# Point Mutations in a 65-Residue Minibinder Against KHDR1

The target is the KHDR1 protein, and the binder is a designed minibinder.

Target sequence: YLDLFSHKNMKLKERVLIPVKQYPKFNFVGKILGPQGNTIKRLQEETGAKISVLGKGSMRDKAKEEELRKGGDPKYAHLNMDLHVFIEVFGPPCEAYALMAHAMCEVKKFLVPDM

Starting design, the first template: MSAKEIEEFMERNSRAFAYFLYYLEMGDVRAIKKAIADYSPEEKRVFIDLARNSPRHRGKLKILQ

Here is the predicted structure of the unmutated complex.
């Protein structure tokens, strides 16, 4: 038996690139968030992962986005990154690895425009 | 590998294992083989054994036959 999986929790983080260069006119942010944020909320409930749309182009108000990007606040440092889906999972190591893999699979479904 | 060695290996390679499980869930045999190509047979066995502990993934391991 591997004792490292007994009771320790771990946090895993991944960033999945949104293919805006391949599909420049598609509104990925709107598709992933859904009306009133309900789609991303359902995705988080179904996967058990914390899921956020971050990076350049993630905010609705582009002028506000640029202001926050320049302001130096670490909370908005992600605005210097390309548009992506941030996935964070927490749990025992075996579960955390499996949760991350499944969350990546589910997120991938939103990165194809006709899905 | 000892339990300590496996723990240290997984800490260094947690991202690689997450991608291994992702490609396994997708059924992408070529991507799996590429993702693990540089690991020793013993290290690959650790990934496979850990995947057997995931109900979502253990049934997919047959694609690596």
């Amino acid at each position: 038996y591997l004792d490292l999986f007994s009771h320790k929790n771990m946090k895993l983080k991944e960033r999945v690139l949104i293919p805006v260069k391949q599909y420049p006119k598609f509104n990925f942010v709107g598709k992933i968030l859904g009306p009133q944020g309900n789609t991303i909320k359902r995705l988080q409930e179904e996967t058990g992962a914390k899921i956020s749309v971050l990076g350049k182009g993630s905010m609705r108000d582009k002028a506000k986005e640029e202001e926050l990007r320049k302001g130096g606040d670490p909370k908005y440092a992600h605005l210097n990154m390309d548009l992506h889906v941030f996935i964070e999972v927490f749990g025992p190591p075996c579960e955390a690895y499996a949760l991350m893999a499944h969350a990546m699979c589910e997120v991938k479904k939103f990165l194809v425009p006709d899905m | 590998m000892s339990a300590k060695e496996i723990e240290e290996f997984m800490e260094r390679n947690s991202r690689a294992f997450a991608y291994f499980l992702y490609y396994l869930e997708m059924g992408d045999v070529r991507a799996i083989k590429k993702a693990i190509a540089d690991y020793s047979p013993e290290e690959k066995r650790v990934f496979i054994d850990l995947a057997r502990n995931s109900p979502r993934h253990r049934g997919k391991l047959k694609i690596l036959q």

All structures and outcomes below were computed by a structure prediction model, and none has been tested in the laboratory.

## p.Met10Phe, p.Phe17Val and p.His57Val

The triple mutation p.Met10Phe, p.Phe17Val and p.His57Val left the binder much weaker, as predicted, and the template was kept. In the template, Met10 and Phe17 on helix 1 packed against target Tyr97, and His57 on helix 4 packed against target Ala98. The mutant gave no reliable placement on the target, so its contacts cannot be compared. Valine is smaller than either residue it replaced, and lost packing surface may have contributed, but the three mutations cannot be separated.

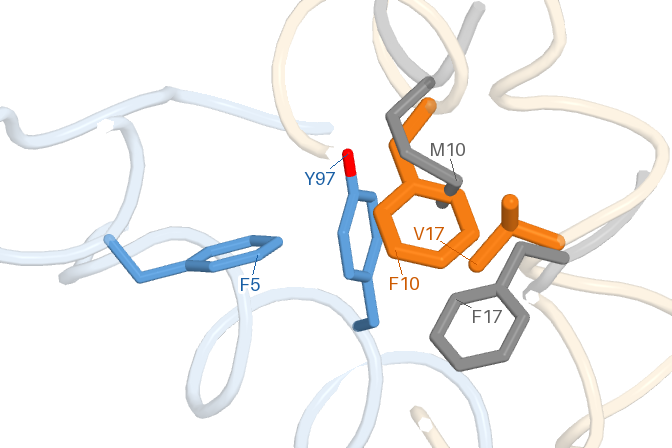
Close-up of p.Met10Phe and p.Phe17Val laid onto the earlier design's pose, with the old side chains in gray, the new ones in orange, and target Phe5 and Tyr97 in blue. Here and below, any dashes link polar atoms that lie close in one sampled model; the text follows the consensus of the predictions, so the two can differ.

## p.Glu7Tyr, p.Phe17Leu and p.Tyr22Val

The mutations p.Glu7Tyr, p.Phe17Leu and p.Tyr22Val, all on helix 1, were together expected to improve binding greatly, and this mutant became the new template. Glu7 had formed a salt bridge with target Lys8; Tyr7 packed on Lys8 and Met10 of the target instead. Leu17 still packed on target Tyr97, and Val22 kept Tyr22's contacts with target Ala101, Met104, Cys105 and Lys108. Elsewhere, binder Leu50 gained packing on target Cys94 and Tyr97, while Met26 lost target Cys105. The added nonpolar contact may underlie the gain, though no single mutation can be credited.

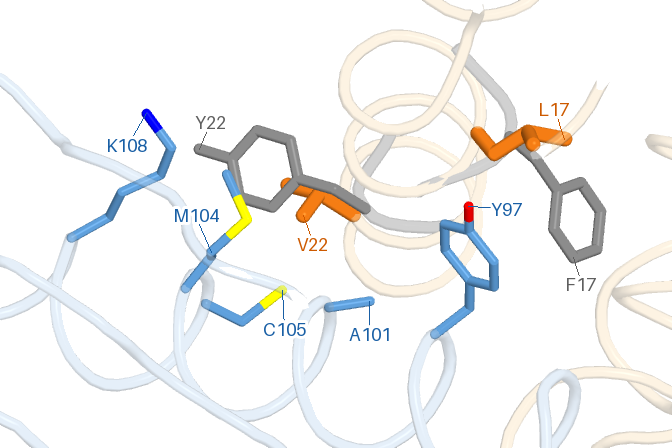
Close-up of p.Tyr22Val and p.Phe17Leu with target Tyr97, Ala101, Met104, Cys105 and Lys108.

## p.Ala18Ile

Upon p.Ala18Ile, the complex with the target was predicted to form more readily, and the mutant became the new template. Ala18, on helix 1, had only grazed target Tyr97, Met100, Ala101 and Met104. Ile18 packed firmly on Tyr97 and Met100 and reached Leu12 and Glu14 on a target strand. Some contacts made by Tyr7, Arg15 and Asn53 of the binder were lost. The larger nonpolar side chain probably more than compensated by covering more of the target's nonpolar surface.

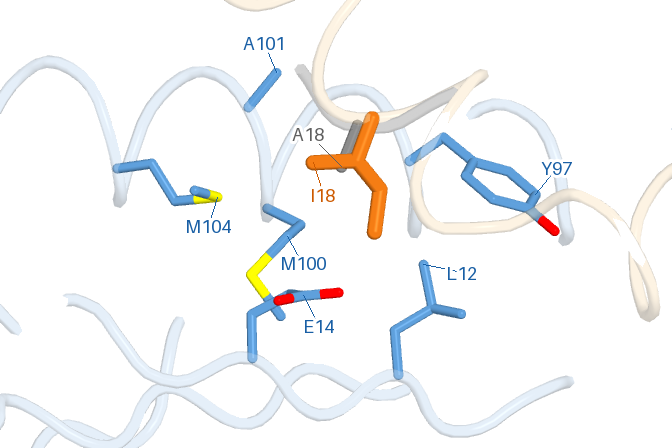
Close-up of p.Ala18Ile with target Leu12, Glu14, Tyr97, Met100, Ala101 and Met104.

## p.Glu11Arg, p.Ile18Phe and p.Leu21Phe

The helix 1 mutations p.Glu11Arg, p.Ile18Phe and p.Leu21Phe left a much weaker binder by prediction, and the template stayed in place. Ile18 had packed on target Leu12, Glu14, Tyr97 and Met100, and Leu21 on target Tyr97 and Ala101, whereas Glu11 only grazed Tyr97. No dependable pose was obtained for the mutant. Two bulkier aromatic rings may have been too large for this closely packed region, but the charge reversal at position 11 cannot be excluded as a cause.

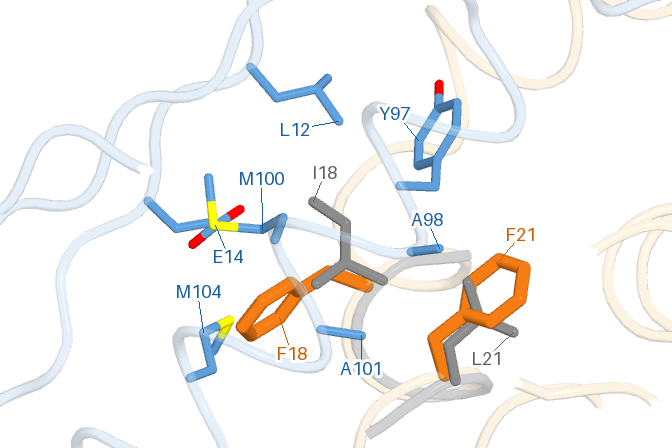
Close-up of p.Ile18Phe and p.Leu21Phe laid onto the earlier design's pose, with target Leu12, Glu14, Tyr97, Ala98, Met100, Ala101 and Met104.

## p.Ile6Val

The mutation p.Ile6Val was expected to leave binding about as it was, so the template was unchanged. Ile6, near the start of helix 1, packed on Leu2 in a target loop, and Val6 did the same. Valine is only slightly smaller and equally nonpolar, which probably explains why the exchange was tolerated.

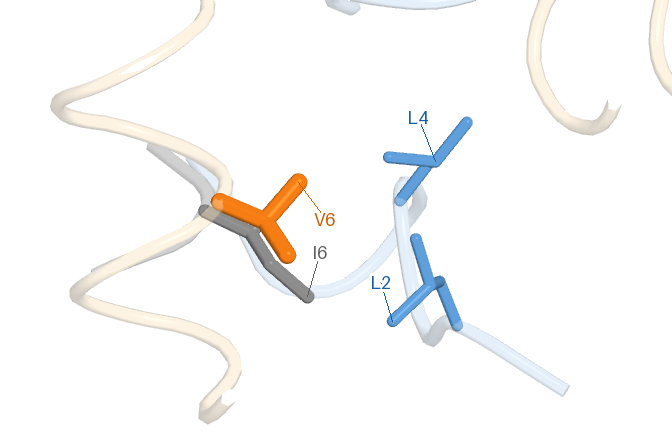
Close-up of p.Ile6Val with target Leu2 and Leu4.

## p.Arg15Ala, p.Arg56Ser and p.His57Ile

Upon p.Arg15Ala, p.Arg56Ser and p.His57Ile, the complex with the target was predicted to form far less readily, and the template was retained. Arg15 on helix 1 had formed a salt bridge with target Glu14, which Ala15 only grazed. Arg56 on helix 4 had hydrogen-bonded to and packed on target His102; Ser56 lost both interactions. Ile57 still packed on target Ala98. Binder Ala3, Met10 and Asp49 gained loop contacts, while Ile6 lost target Leu2. Loss of the two arginines' polar interactions is a plausible cause, although their shares are unknown.

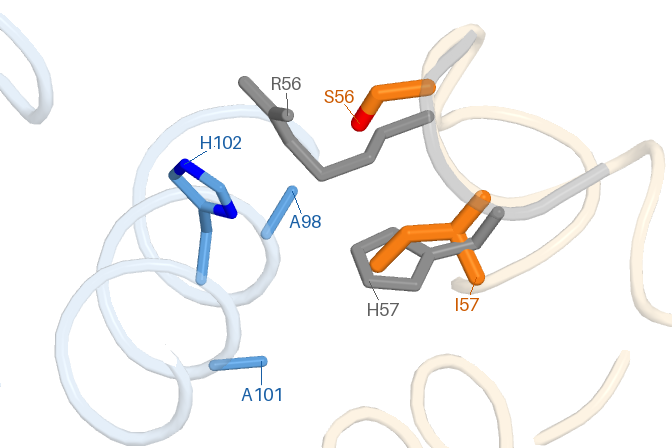
Close-up of p.His57Ile and p.Arg56Ser with target Ala98, Ala101 and His102.

## p.Leu21Ala, p.Glu25Phe and p.Arg56His

The mutations p.Leu21Ala, p.Glu25Phe and p.Arg56His left the binder far weaker in the prediction, and the template was not replaced. Leu21 had packed on target Tyr97 and Ala101. Glu25 had hydrogen-bonded to target His102 and packed on it and Cys105, and Arg56 also hydrogen-bonded to His102. The mutant's position on the target was not predicted with confidence. The combination removed nonpolar surface at position 21 and changed both polar partners of His102, either of which might have contributed.

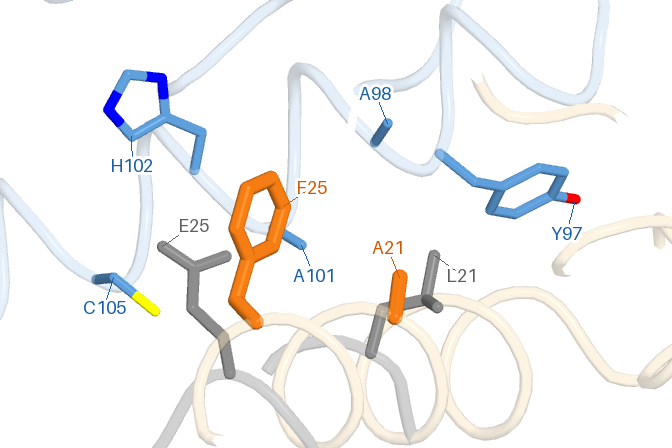
Close-up of p.Glu25Phe and p.Leu21Ala with target Tyr97, Ala98, Ala101, His102 and Cys105.

## p.Val22Tyr, p.Ile32Val and p.Lys62Val

The mutations p.Val22Tyr, p.Ile32Val and p.Lys62Val were expected to leave binding roughly as is, and the template remained. Tyr22 packed on the same target residues as Val22: Ala101, Met104 and Cys105. Positions 32 (helix 2) and 62 (helix 4) had no lasting target contact before or after. Small gains by Ser14 and Met26 accompanied small losses by Ile6, Ile18 and Leu21. The unchanged contacts at position 22 suggest that this part of the target accepts either side chain.

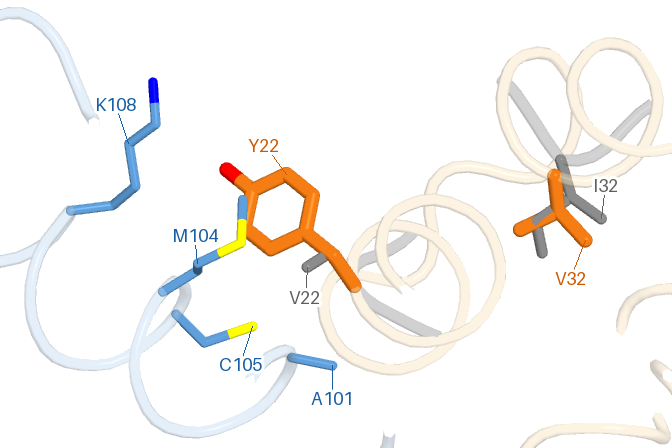
Close-up of p.Val22Tyr and p.Ile32Val with target Ala101, Met104, Cys105 and Lys108.

## p.Asp49Glu

Upon p.Asp49Glu, the complex with the target was predicted to form about as readily, and the template did not change. Both Asp49 and Glu49, on helix 3, packed on target Leu2. Binder Leu50 gained contact with Leu2 as Ile6 lost it. The two acids share the same charge and differ little in size, consistent with the small effect.

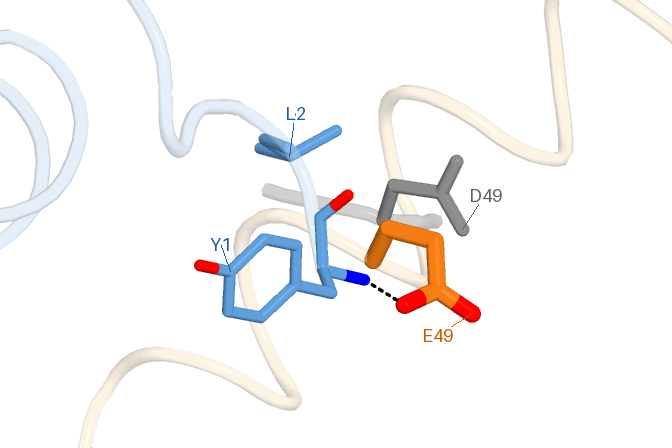
Close-up of p.Asp49Glu with target Tyr1 and Leu2.

## p.Met26Glu, p.Ser54Ile and p.His57Tyr

The mutations p.Met26Glu, p.Ser54Ile and p.His57Tyr left a stronger binder by prediction, and the mutant became the new template. Met26 on helix 1 had grazed target Cys105; Glu26 formed a salt bridge with target Lys108. In the loop before helix 4, Ser54 had brushed target Ala98, on which Ile54 packed fully. Position 57 moved from Ala98 to Ala101 of the target. Tyr7 also gained a side-chain hydrogen bond to the backbone of target Asn9. Opposite charges at position 26 and added nonpolar surface at position 54 may both have helped, but their effects were not isolated.

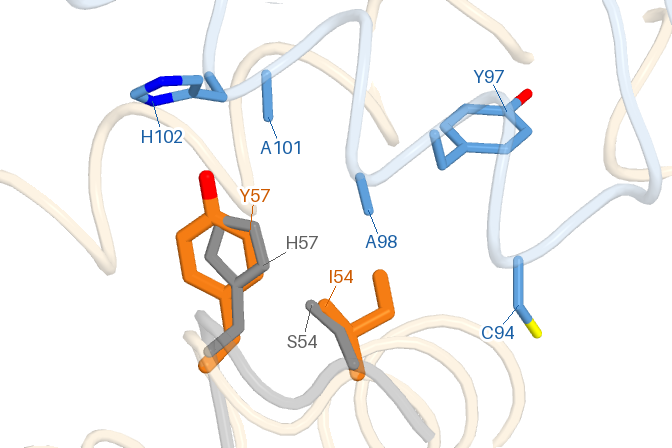
Close-up of p.His57Tyr and p.Ser54Ile with target Cys94, Tyr97, Ala98, Ala101 and His102.

## p.Arg52His

The mutation p.Arg52His was expected to leave binding nearly as is, and the template was kept. Arg52, on helix 3, packed on target Tyr1, whereas His52 made no stable contact with the target. This single contact therefore appears to contribute little to the predicted binding.

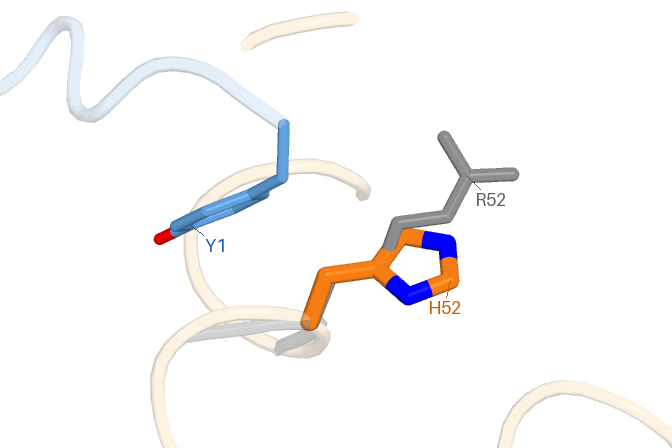
Close-up of p.Arg52His with target Tyr1.

## p.Arg58Gln

Upon p.Arg58Gln, the complex with the target was predicted to form about as readily, leaving the template as it was. Neither Arg58 nor Gln58, on helix 4, held a lasting contact with the target. The only loss was packing between binder Met10 and target Met10. Removing a positive charge here probably mattered little because the side chain was not engaged.

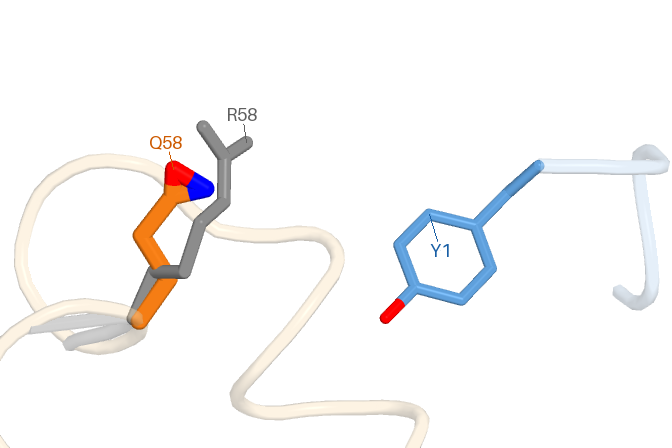
Close-up of p.Arg58Gln with target Tyr1.

## p.Tyr7Asp

The mutation p.Tyr7Asp left the binder about equally good in the prediction, and the template was unchanged. Tyr7 had packed on target Ser6, Lys8, Asn9, Met10 and Pro93 and hydrogen-bonded to the backbone of Asn9; Asp7 only brushed Ser6. Binder Met10 and Ile18 also lost contacts. In exchange, Ser14 packed on target Tyr97, Ile18 on Glu14, and Glu25 hydrogen-bonded to His102. These gains may have offset the loss, but the contacts do not settle the matter.

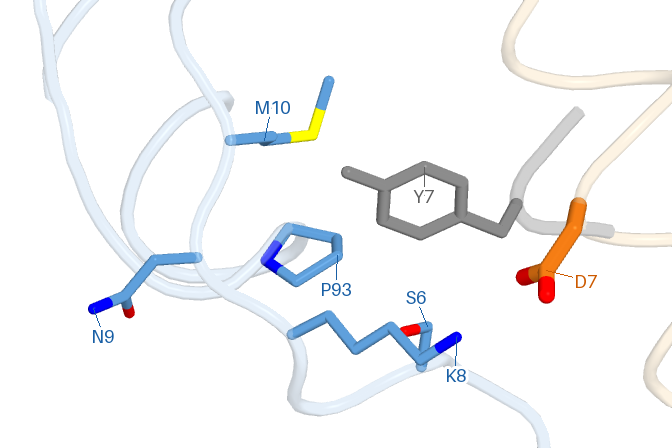
Close-up of p.Tyr7Asp with target Ser6, Lys8, Asn9, Met10 and Pro93.

## p.Asp49Ala

The mutation p.Asp49Ala was expected to leave binding much as it was, so the template stayed. Asp49 packed on target Leu4 and Phe5; Ala49 kept only Phe5. The negative charge had no recorded polar partner on the target, which may be why its removal cost little.

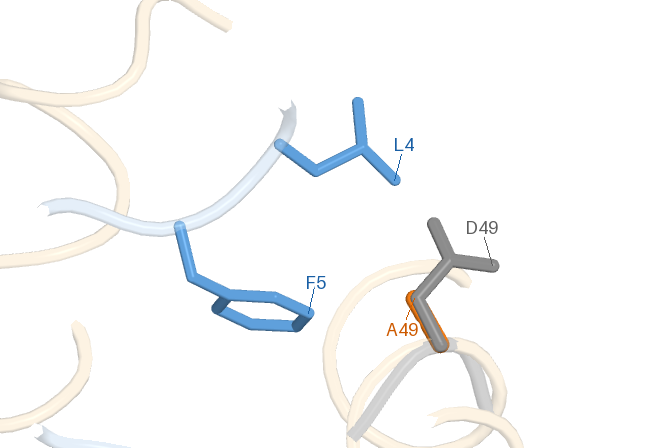
Close-up of p.Asp49Ala with target Leu4 and Phe5.

## p.Val46Lys, p.Leu50Gln and p.Asn53Leu

Upon p.Val46Lys, p.Leu50Gln and p.Asn53Leu, all on helix 3, the complex with the target was predicted to form far less readily, and the template was retained. Leu50 had packed on target Cys94 and Tyr97; Gln50 merely touched Cys94. Asn53 had packed on target Phe5 and Cys94, and Leu53 kept only a trace of the latter. Val46 had made slight contact with Phe5, and Lys46 made none. Placing polar glutamine against a nonpolar patch may have contributed, but the mutations were not tested separately.

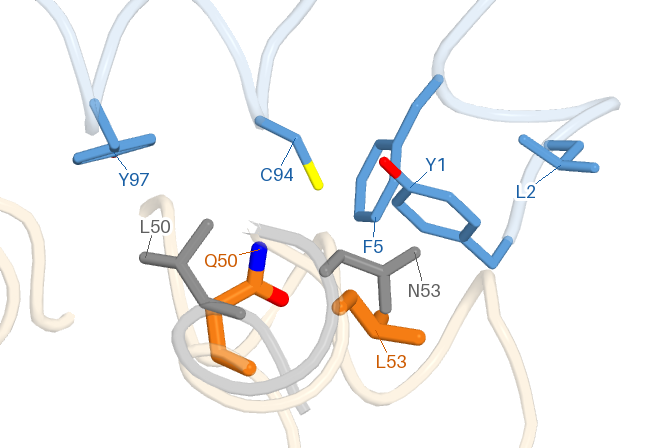
Close-up of p.Asn53Leu and p.Leu50Gln with target Tyr1, Leu2, Phe5, Cys94 and Tyr97.

## p.Ala3Ile, p.Ile6Leu and p.Glu26Asp

The helix 1 mutations p.Ala3Ile, p.Ile6Leu and p.Glu26Asp left a much weaker binder by prediction, and the template was not replaced. Ala3 had lightly touched target Leu4, Phe5 and Ser6, but Ile3 had no steady contact. Position 6 moved from target Leu4 and Phe5 to Leu2. Asp26 kept the salt bridge with target Lys108, while Tyr7 lost several contacts. The larger residue at position 3 may have disturbed the packing against the target loop, though this remains uncertain.

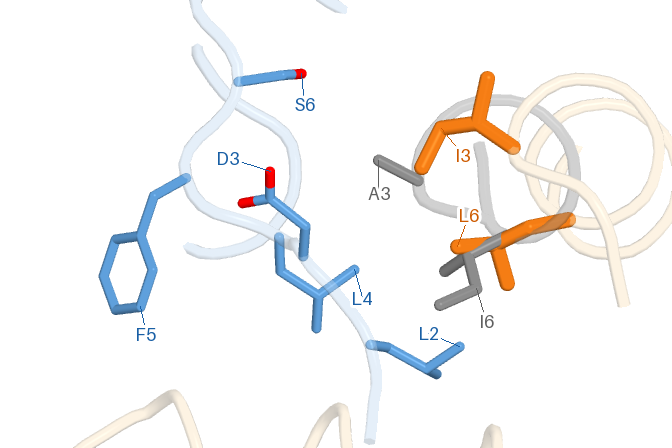
Close-up of p.Ile6Leu and p.Ala3Ile with target Leu2, Asp3, Leu4, Phe5 and Ser6.

## p.Glu26Asp

The mutation p.Glu26Asp was expected to leave binding about as is, and the template was kept. Asp26, like Glu26, formed a salt bridge with target Lys108. The retained negative charge probably explains the tolerance. On its own, then, this mutation does not account for the large loss seen when it was combined with p.Ala3Ile and p.Ile6Leu.

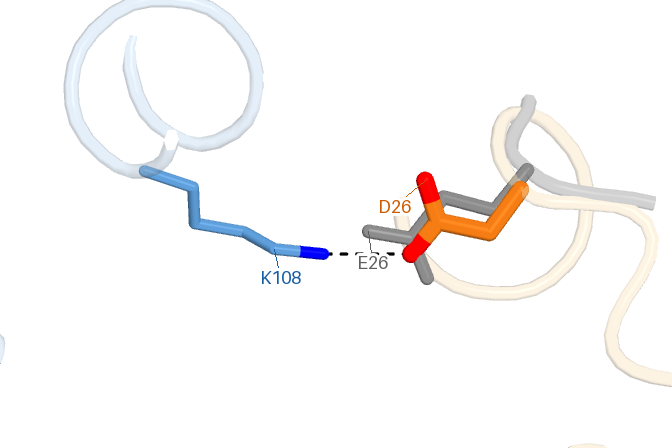
Close-up of p.Glu26Asp with target Lys108.

## The best design

The best design overall was the mutant carrying p.Met26Glu, p.Ser54Ile and p.His57Tyr in addition to the earlier p.Glu7Tyr, p.Phe17Leu, p.Ala18Ile and p.Tyr22Val. It was predicted to bind far better than the starting design.

Final sequence: MSAKEIYEFMERNSRALIYFLVYLEEGDVRAIKKAIADYSPEEKRVFIDLARNIPRYRGKLKILQ

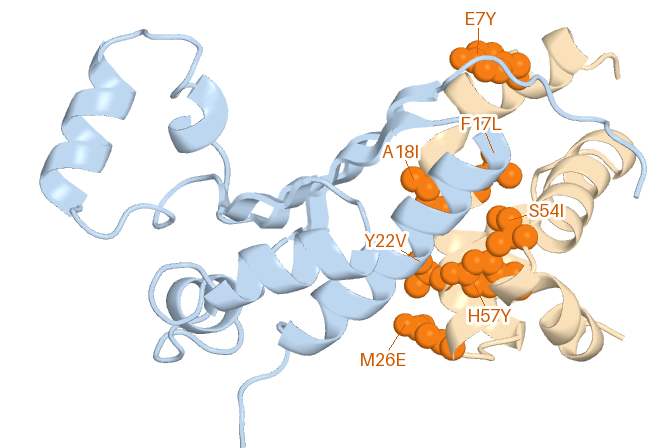
The whole final complex, with the target in pale blue, the binder in pale orange, and the side chains that differ from the start shown as orange spheres.

## What this target wants from a binder

The predictions favor a nonpolar helix 1 face against target Tyr97, Met100, Ala101 and Met104. Isoleucine at position 18 has the clearest support, having been tested alone. Leucine suits positions 17 and 21, and position 22 accepts valine or tyrosine. Leucine at position 50 extends this surface to target Cys94.

Around it, the predictions favor charged or polar side chains with matching partners: an acid at position 26 for target Lys108, arginine at 15 for Glu14, and arginine at 56 for His102. The evidence for both arginines comes only from combined mutations. Isoleucine at 54 and tyrosine at 57 also arrived as part of a group.

Positions 7, 49, 52 and 58 tolerated the single mutations tested, so they offer room for change. Position 6 accepted valine in an earlier template.

The predictions advise against phenylalanine at positions 18 and 21, alanine at 21, glutamine at 50, and isoleucine at 3 together with leucine at 6. Each belonged to a mutant with a large predicted loss, so these cautions apply to the combinations more firmly than to any single residue.